Designing a minibinder against 2-hydroxyhepta-2,4-diene-1,7-dioate isomerase

The target is 2-hydroxyhepta-2,4-diene-1,7-dioate isomerase, shown here as what may be a single domain: MAISNGLRPGLAMLIKQLGDELGPLGGRSFGLMPGQIDTDRLQWLHSQSGDFEATRQASEATIPMRRVGSPDEFGSVATFLLSPAAAYISGCVIPVDGGATRAL

The starting binder, and first reference, is: GFPPIFVIAFPKRRLSPEERAALERIQQKLAERHPSSDEFYRSVAERTERELPDLIVLVLTEAELLEFVRRR

A model of the two together, with the target as the first chain:
Amino acid sequence: MAISNGLRPGLAMLIKQLGDELGPLGGRSFGLMPGQIDTDRLQWLHSQSGDFEATRQASEATIPMRRVGSPDEFGSVATFLLSPAAAYISGCVIPVDGGATRAL
Amino acid sequence: GFPPIFVIAFPKRRLSPEERAALERIQQKLAERHPSSDEFYRSVAERTERELPDLIVLVLTEAELLEFVRRR
Repeated sequence: MAISNGLRPGLAMLIKQLGDELGPLGGRSFGLMPGQIDTDRLQWLHSQSGDFEATRQASEATIPMRRVGSPDEFGSVATFLLSPAAAYISGCVIPVDGGATRAL
Repeated sequence: GFPPIFVIAFPKRRLSPEERAALERIQQKLAERHPSSDEFYRSVAERTERELPDLIVLVLTEAELLEFVRRR
């Protein structure tokens, strides 16, 4: 079954296969799918309309959590997933997107 | 949305010195070649290097993941 909204199906399978291969060696693999993250690029994109605030608000309205994420919180998710607290998670793809991805 | 970011991690203590050196060379080359999603790559690579010193962490774009797998 193809997922049409952010990640090619072959890439998800590749991360799964790497998890299979790395697991016996103690290794782990993940894919992270960022939503709208408030990078310099996103700030630039939202400034192009001449009304930054209105553009930002319209964009955030499309996100279930009603806000863009920060680069810092994105990095925190990656660090948590690699930490001992998440040691039993491997071989999967995880959206980091405030609920925006519609895939099941 | 933005392109996916791929993360592969290895516990240093499970690696031979040769394996560790090889992975560290790959890690350095990844840091030097770009990535096209610079901000996400830098955030993850810098944080994990600082906070998880027991791991070698590779932070990869889609193209870099495909190349890594091709080499096995």

All structures and binding changes here come from a model's predictions for each variant, not from measurement.

The mutant F2L/P11L leaves predicted binding about the same. In a binder loop, Leu2 keeps Phe2's contact with target Pro34 and adds Ile37, while binder Leu11 only grazes target Gly26, where proline rested. The starting design remains the reference.

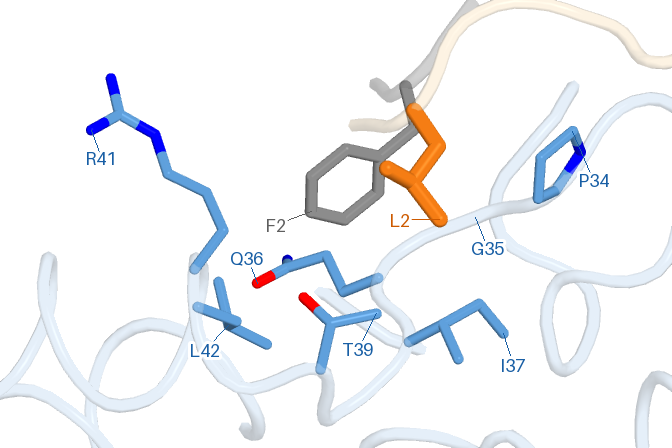
F2L near target Pro34 and Ile37, with the old side chain gray, the new one orange and target residues blue. The close-ups each come from a single predicted structure, whose polar contacts are dashed; the description keeps to bonds found in a majority of the models.

V44I/L65R is far less likely to bind, by the model, and is dropped. In the reference, binder Val44 touches target Phe74, and binder Leu65 lies against target Leu14 and Ile15. The mutant cannot be placed reliably, so its contacts are unknown. Burying a charge among those hydrocarbon side chains is a plausible cost, though the bulkier Ile44 could also contribute.

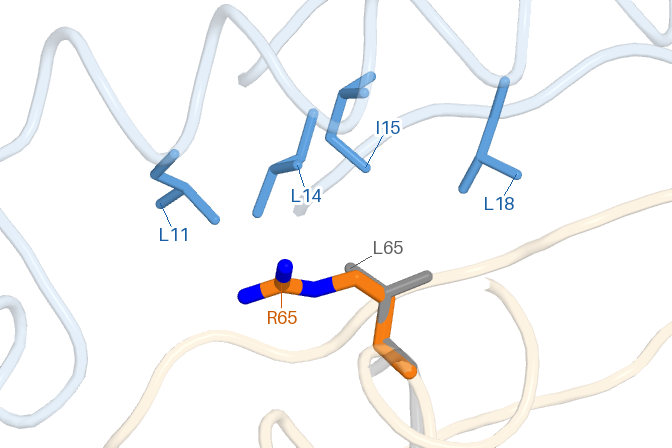
L65R with target Leu11, Leu14, Ile15 and Leu18.

With R25A/T48S, the modelled interaction holds roughly steady. Binder position 25 has no lasting target contact as either residue. Binder Ser48, lacking threonine's methyl group, nearly loses touch with target Leu82, which suggests that this contact contributes little. The reference stays.

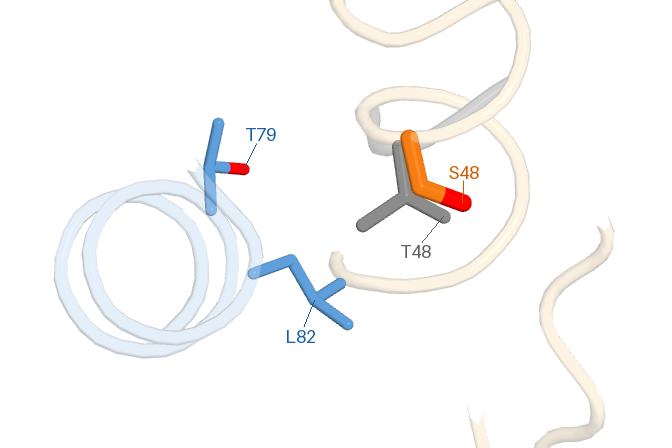
T48S with target Thr79 and Leu82.

P3A/F6H is expected to hurt, and is set aside. Binder position 3 only brushes target Pro34 either way. Phe6, on the binder's first strand, nestles among target Leu7, Leu11, Ile15 and Gly31, whereas histidine keeps only Leu11 and Ile15. A smaller, more polar ring probably suits this oily patch less well.

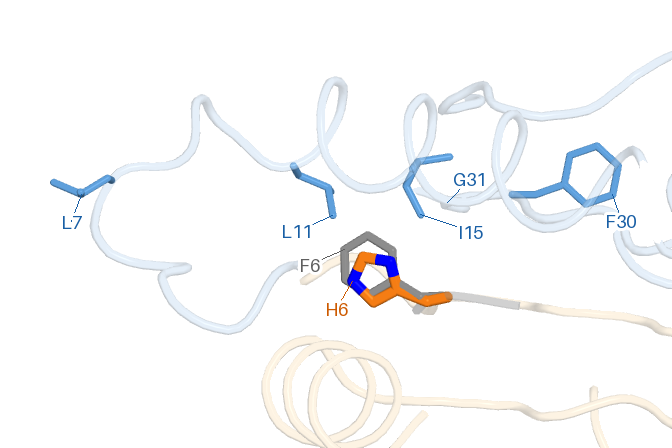
F6H with target Leu7, Leu11, Ile15 and Gly31.

For P3L/A9N, predicted binding hardly moves. Binder Leu3 stays as marginal as the proline. Binder Asn9 keeps alanine's backbone hydrogen bond to target Arg28, adds bonds to the backbones of Arg28 and Leu82, and leans on Leu82. These may merely repay the cost of taking an amide out of water. Neither edit is kept.

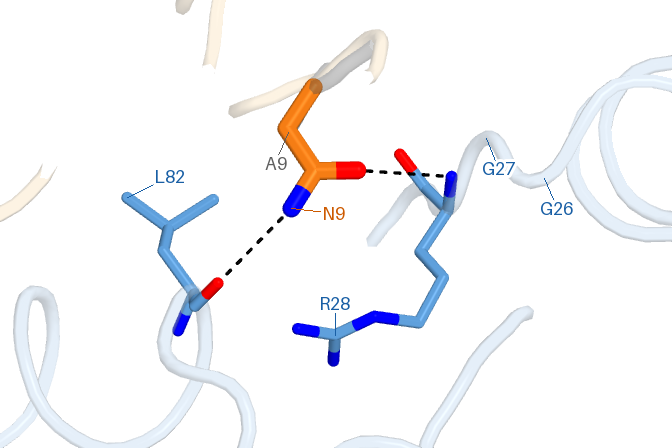
A9N with target Arg28 and Leu82.

F40E/E51N is predicted to make little difference, so the reference stands. On the binder's second helix, Glu40 retains phenylalanine's contacts with target Pro34, Ile37, Thr39 and Phe74 and adds a salt bridge to Arg41. Binder Asn51 gives up glutamate's contact with target Thr79, and binder Arg47 loses its hydrogen bond to target Ser76. Gains and losses may cancel.

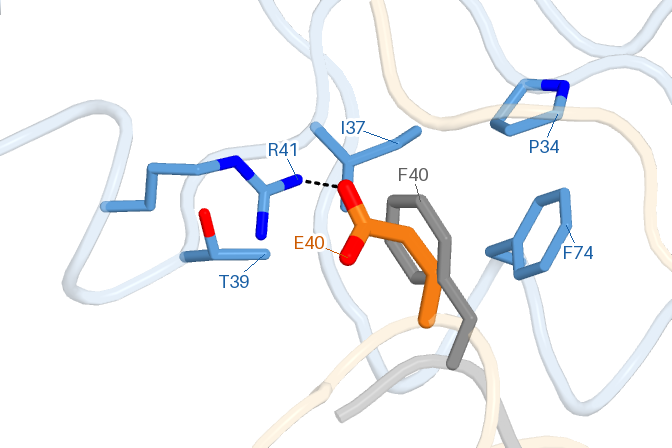
F40E with target Pro34, Ile37, Thr39, Arg41 and Phe74.

F2Y/E62D also leaves the modelled interaction about level and is not adopted. Binder Tyr2 keeps target Pro34, reaches Arg41 and hydrogen-bonds to Thr39. On the binder's third helix, the shorter Asp62 still touches target Leu11 but loses glutamate's salt bridge to Arg8. Either that bridge is dispensable or the tyrosine compensates.

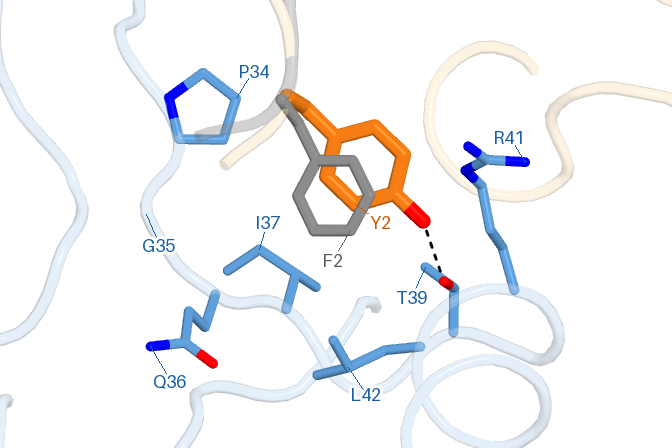
F2Y with target Pro34, Thr39 and Arg41.

Predicted binding is weaker for F2G/I5P, which is discarded. Binder Gly2 has no side chain to lay against target Pro34. Binder Pro5 keeps isoleucine's backbone hydrogen bond to target Leu32 and its contact with Phe74, adding contacts with Leu32 and Pro34. However, proline lacks a backbone NH and fits strands poorly, so it may strain the pairing between binder and target.

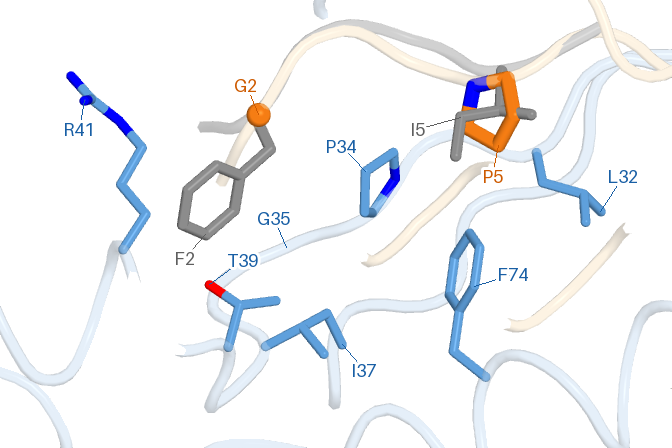
I5P and F2G with target Leu32, Pro34 and Phe74.

F2E/L65Q is predicted to impair binding, leaving the reference in place. Binder Glu2 holds target Pro34 and gains a salt bridge to Arg41. Binder Gln65 still touches target Leu14 but trades Ile15 for Leu18. A polar amide on this hydrophobic helix face is a likely liability, although the edits cannot be separated.

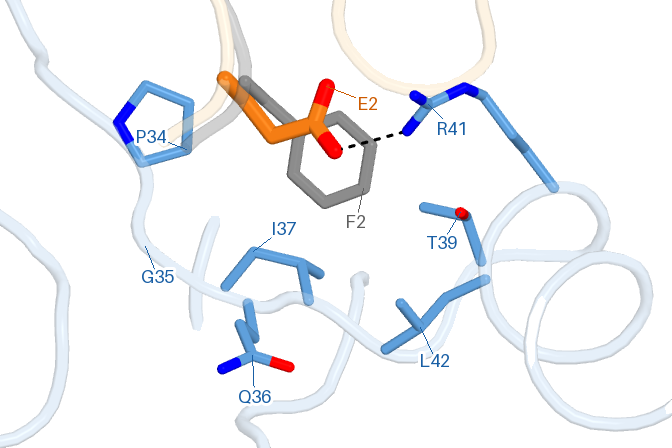
F2E with target Pro34 and Arg41.

The modelled interaction gets much weaker with P4L/R14I, and both edits are dropped. Binder Leu4 keeps proline's contact with target Leu7 and adds Met33. Binder Ile14 touches target Gly26 but cannot make arginine's hydrogen bond to the Pro24 backbone. Losing that bond, or proline's stiffening of the loop just before the strand, could be responsible.

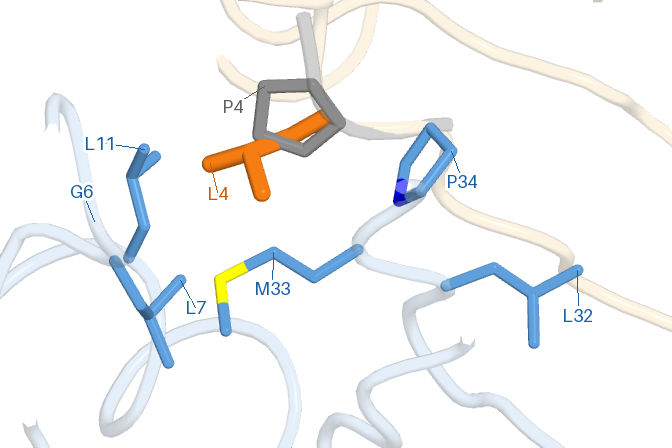
P4L with target Leu7 and Met33.

I8L/L52F is expected to help. In the binder's first strand, Leu8 settles against target Ser29, which isoleucine only skimmed. Binder Phe52 meets target Thr79, Leu82 and Ser83, as leucine did, perhaps covering them more fully with its broad ring. Nearby, binder Ile5 gains target Leu32, and binder Val7 shifts from target Leu82 to Phe30. Either edit may be responsible, and this mutant becomes the reference.

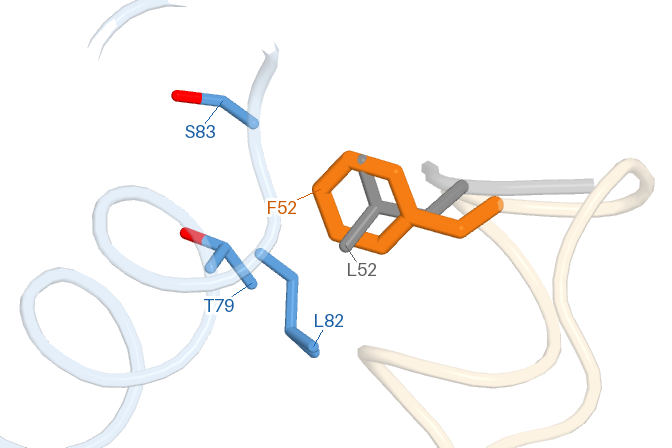
L52F with target Thr79, Leu82 and Ser83.

Against this new reference, I5P/V7A is less likely to bind, by the model, and is not kept. Both binder residues retain their backbone hydrogen bonds, to target Leu32 and Phe30 respectively. Farther off, binder Val44 loses target Phe74 and binder Arg47 loses its salt bridge to target Asp72. Proline and alanine both favor strands less than the residues they replace, and Pro5 now features in two weaker predictions.

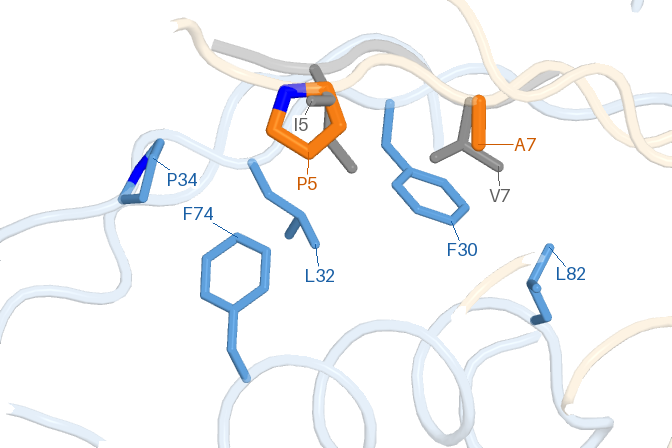
I5P and V7A with target Phe30, Leu32, Pro34 and Phe74.

With P11L/L65M, predicted binding is weaker, so the reference stays. Binder Leu11 again loosens the contact with target Gly26. Binder Met65 keeps target Leu14 and Ile15 and adds Leu18, while binder Phe6 loses target Gly31. Since P11L was tolerated in an earlier pairing, suspicion falls on methionine. Position 65 may need leucine's shape as well as its hydrophobicity.

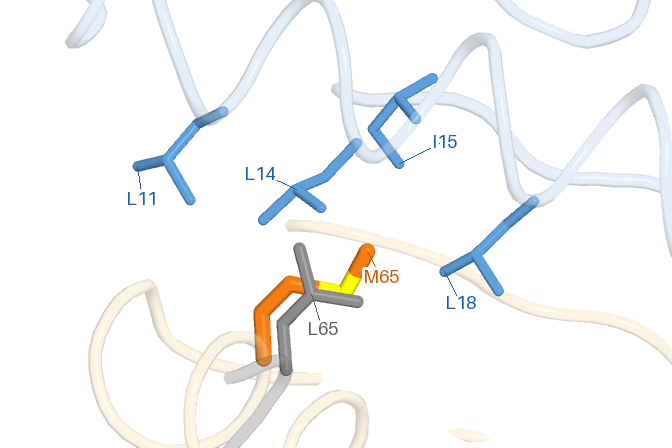
L65M with target Leu14, Ile15 and Leu18.

P4L/E62Y is expected to hurt badly and is discarded. Binder Pro4 touches target Leu7 and Met33 in this reference, but leucine keeps only Met33. Binder Tyr62 stays against target Leu11 without the salt bridge to Arg8. That bridge was lost before with no net predicted penalty, whereas both P4L mutants fare very poorly. This points toward the proline, without clearing the bulky tyrosine.

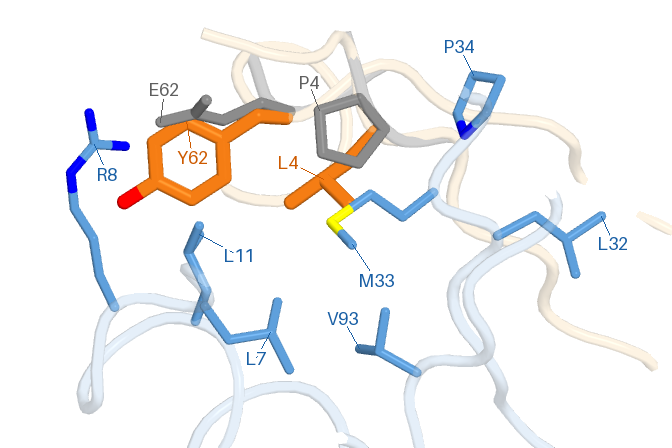
P4L and E62Y with target Leu7, Arg8, Leu11 and Met33.

For F2N/F40L, the modelled interaction gets stronger. Binder Asn2 keeps target Pro34, gives up the ring's contacts with Ile37, Thr39 and Arg41, and hydrogen-bonds to the Gly35 backbone. Binder Leu40 retains target Pro34, Ile37 and Phe74 and adds Thr39 and Pro71, while binder Ser43 gains a hydrogen bond to the Pro71 backbone. Replacing two large rings may let the helix sit closer. Both edits enter the reference.

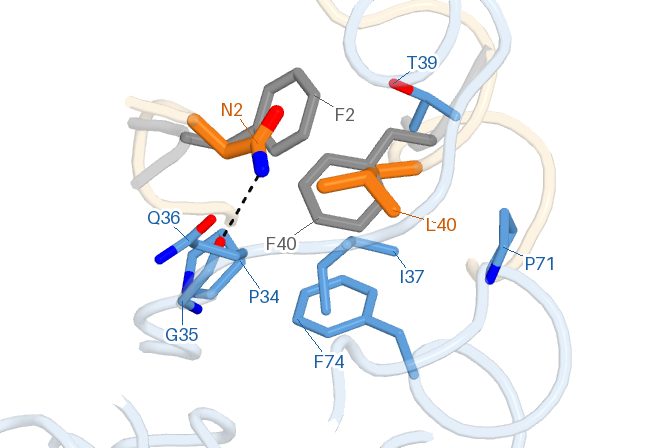
F40L and F2N with target Pro34, Gly35, Ile37, Thr39, Pro71 and Phe74.

P3E/P11S brings no clear change in predicted binding. Binder Glu3, like proline, scarcely reaches target Pro34. Binder Ser11 replaces proline's contact with target Gly26 by a backbone hydrogen bond to it, possibly at the price of greater flexibility. The reference is unchanged.

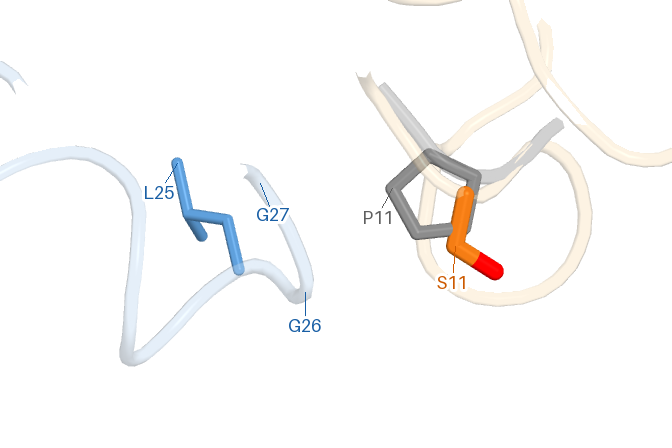
P11S with target Leu25, Gly26 and Gly27.

F10Y/T48A is predicted to improve binding. Binder Tyr10 rests on target Leu22 just as phenylalanine did. Binder Ala48 loses threonine's contact with target Ala78 and hardly reaches Leu82. Binder Arg47 gains a hydrogen bond to target Thr79, while binder Ser43 lets go of target Pro71. These contacts do not clearly explain the gain, though alanine's preference for helices may contribute. This mutant becomes the reference.

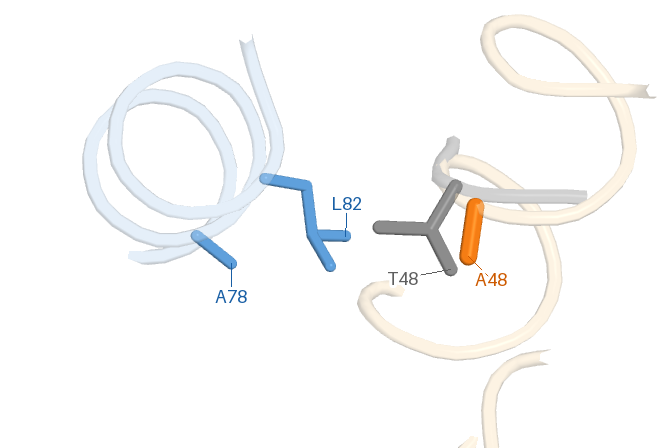
T48A with target Ala78 and Leu82.

The best design overall carries F2N/I8L/F10Y/F40L/T48A/L52F. Its interface is confidently modelled, and its predicted binding is far stronger than that of the start.

Its sequence is: GNPPIFVLAYPKRRLSPEERAALERIQQKLAERHPSSDELYRSVAERAEREFPDLIVLVLTEAELLEFVRRR

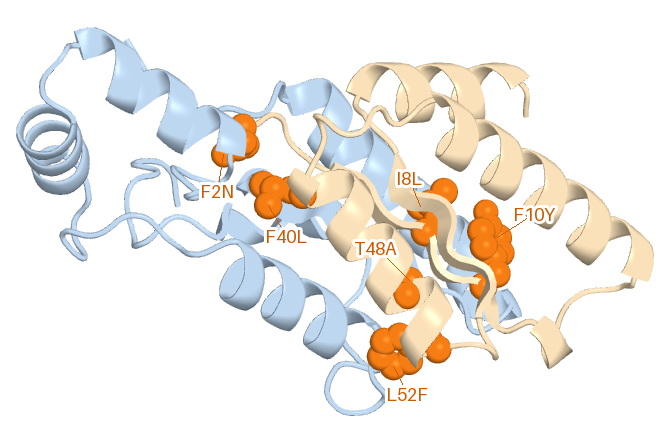
The whole final complex, with the target pale blue, the binder pale orange and side chains that differ from the start as orange spheres.

For this target, the predictions favor a binder strand whose positions 5, 7 and 9 pair through the backbone with target Leu32, Phe30 and Arg28. They favor Pro4 leading into it, strand-forming Ile5 and Val7, and hydrophobic Phe6 and Leu65 against the target helix bearing Leu11 and Ile15. Binder Arg14, bonded to the target's Pro24 backbone, also seems worth keeping.

The predicted gains come in pairs, so no single edit is proven. They combine Leu8 beside target Ser29 with aromatic Phe52 over target Thr79, Leu82 and Ser83; small, polar Asn2 at target Gly35 with aliphatic Leu40 between target Pro34 and Phe74; and Tyr10 on target Leu22 with a small Ala48. Binder positions 3 and 25 appear permissive.

The predictions argue against leucine at binder position 4, proline at 5, histidine at 6, and arginine, glutamine or even methionine at 65. An extra salt bridge or hydrogen bond is no guarantee of stronger predicted binding.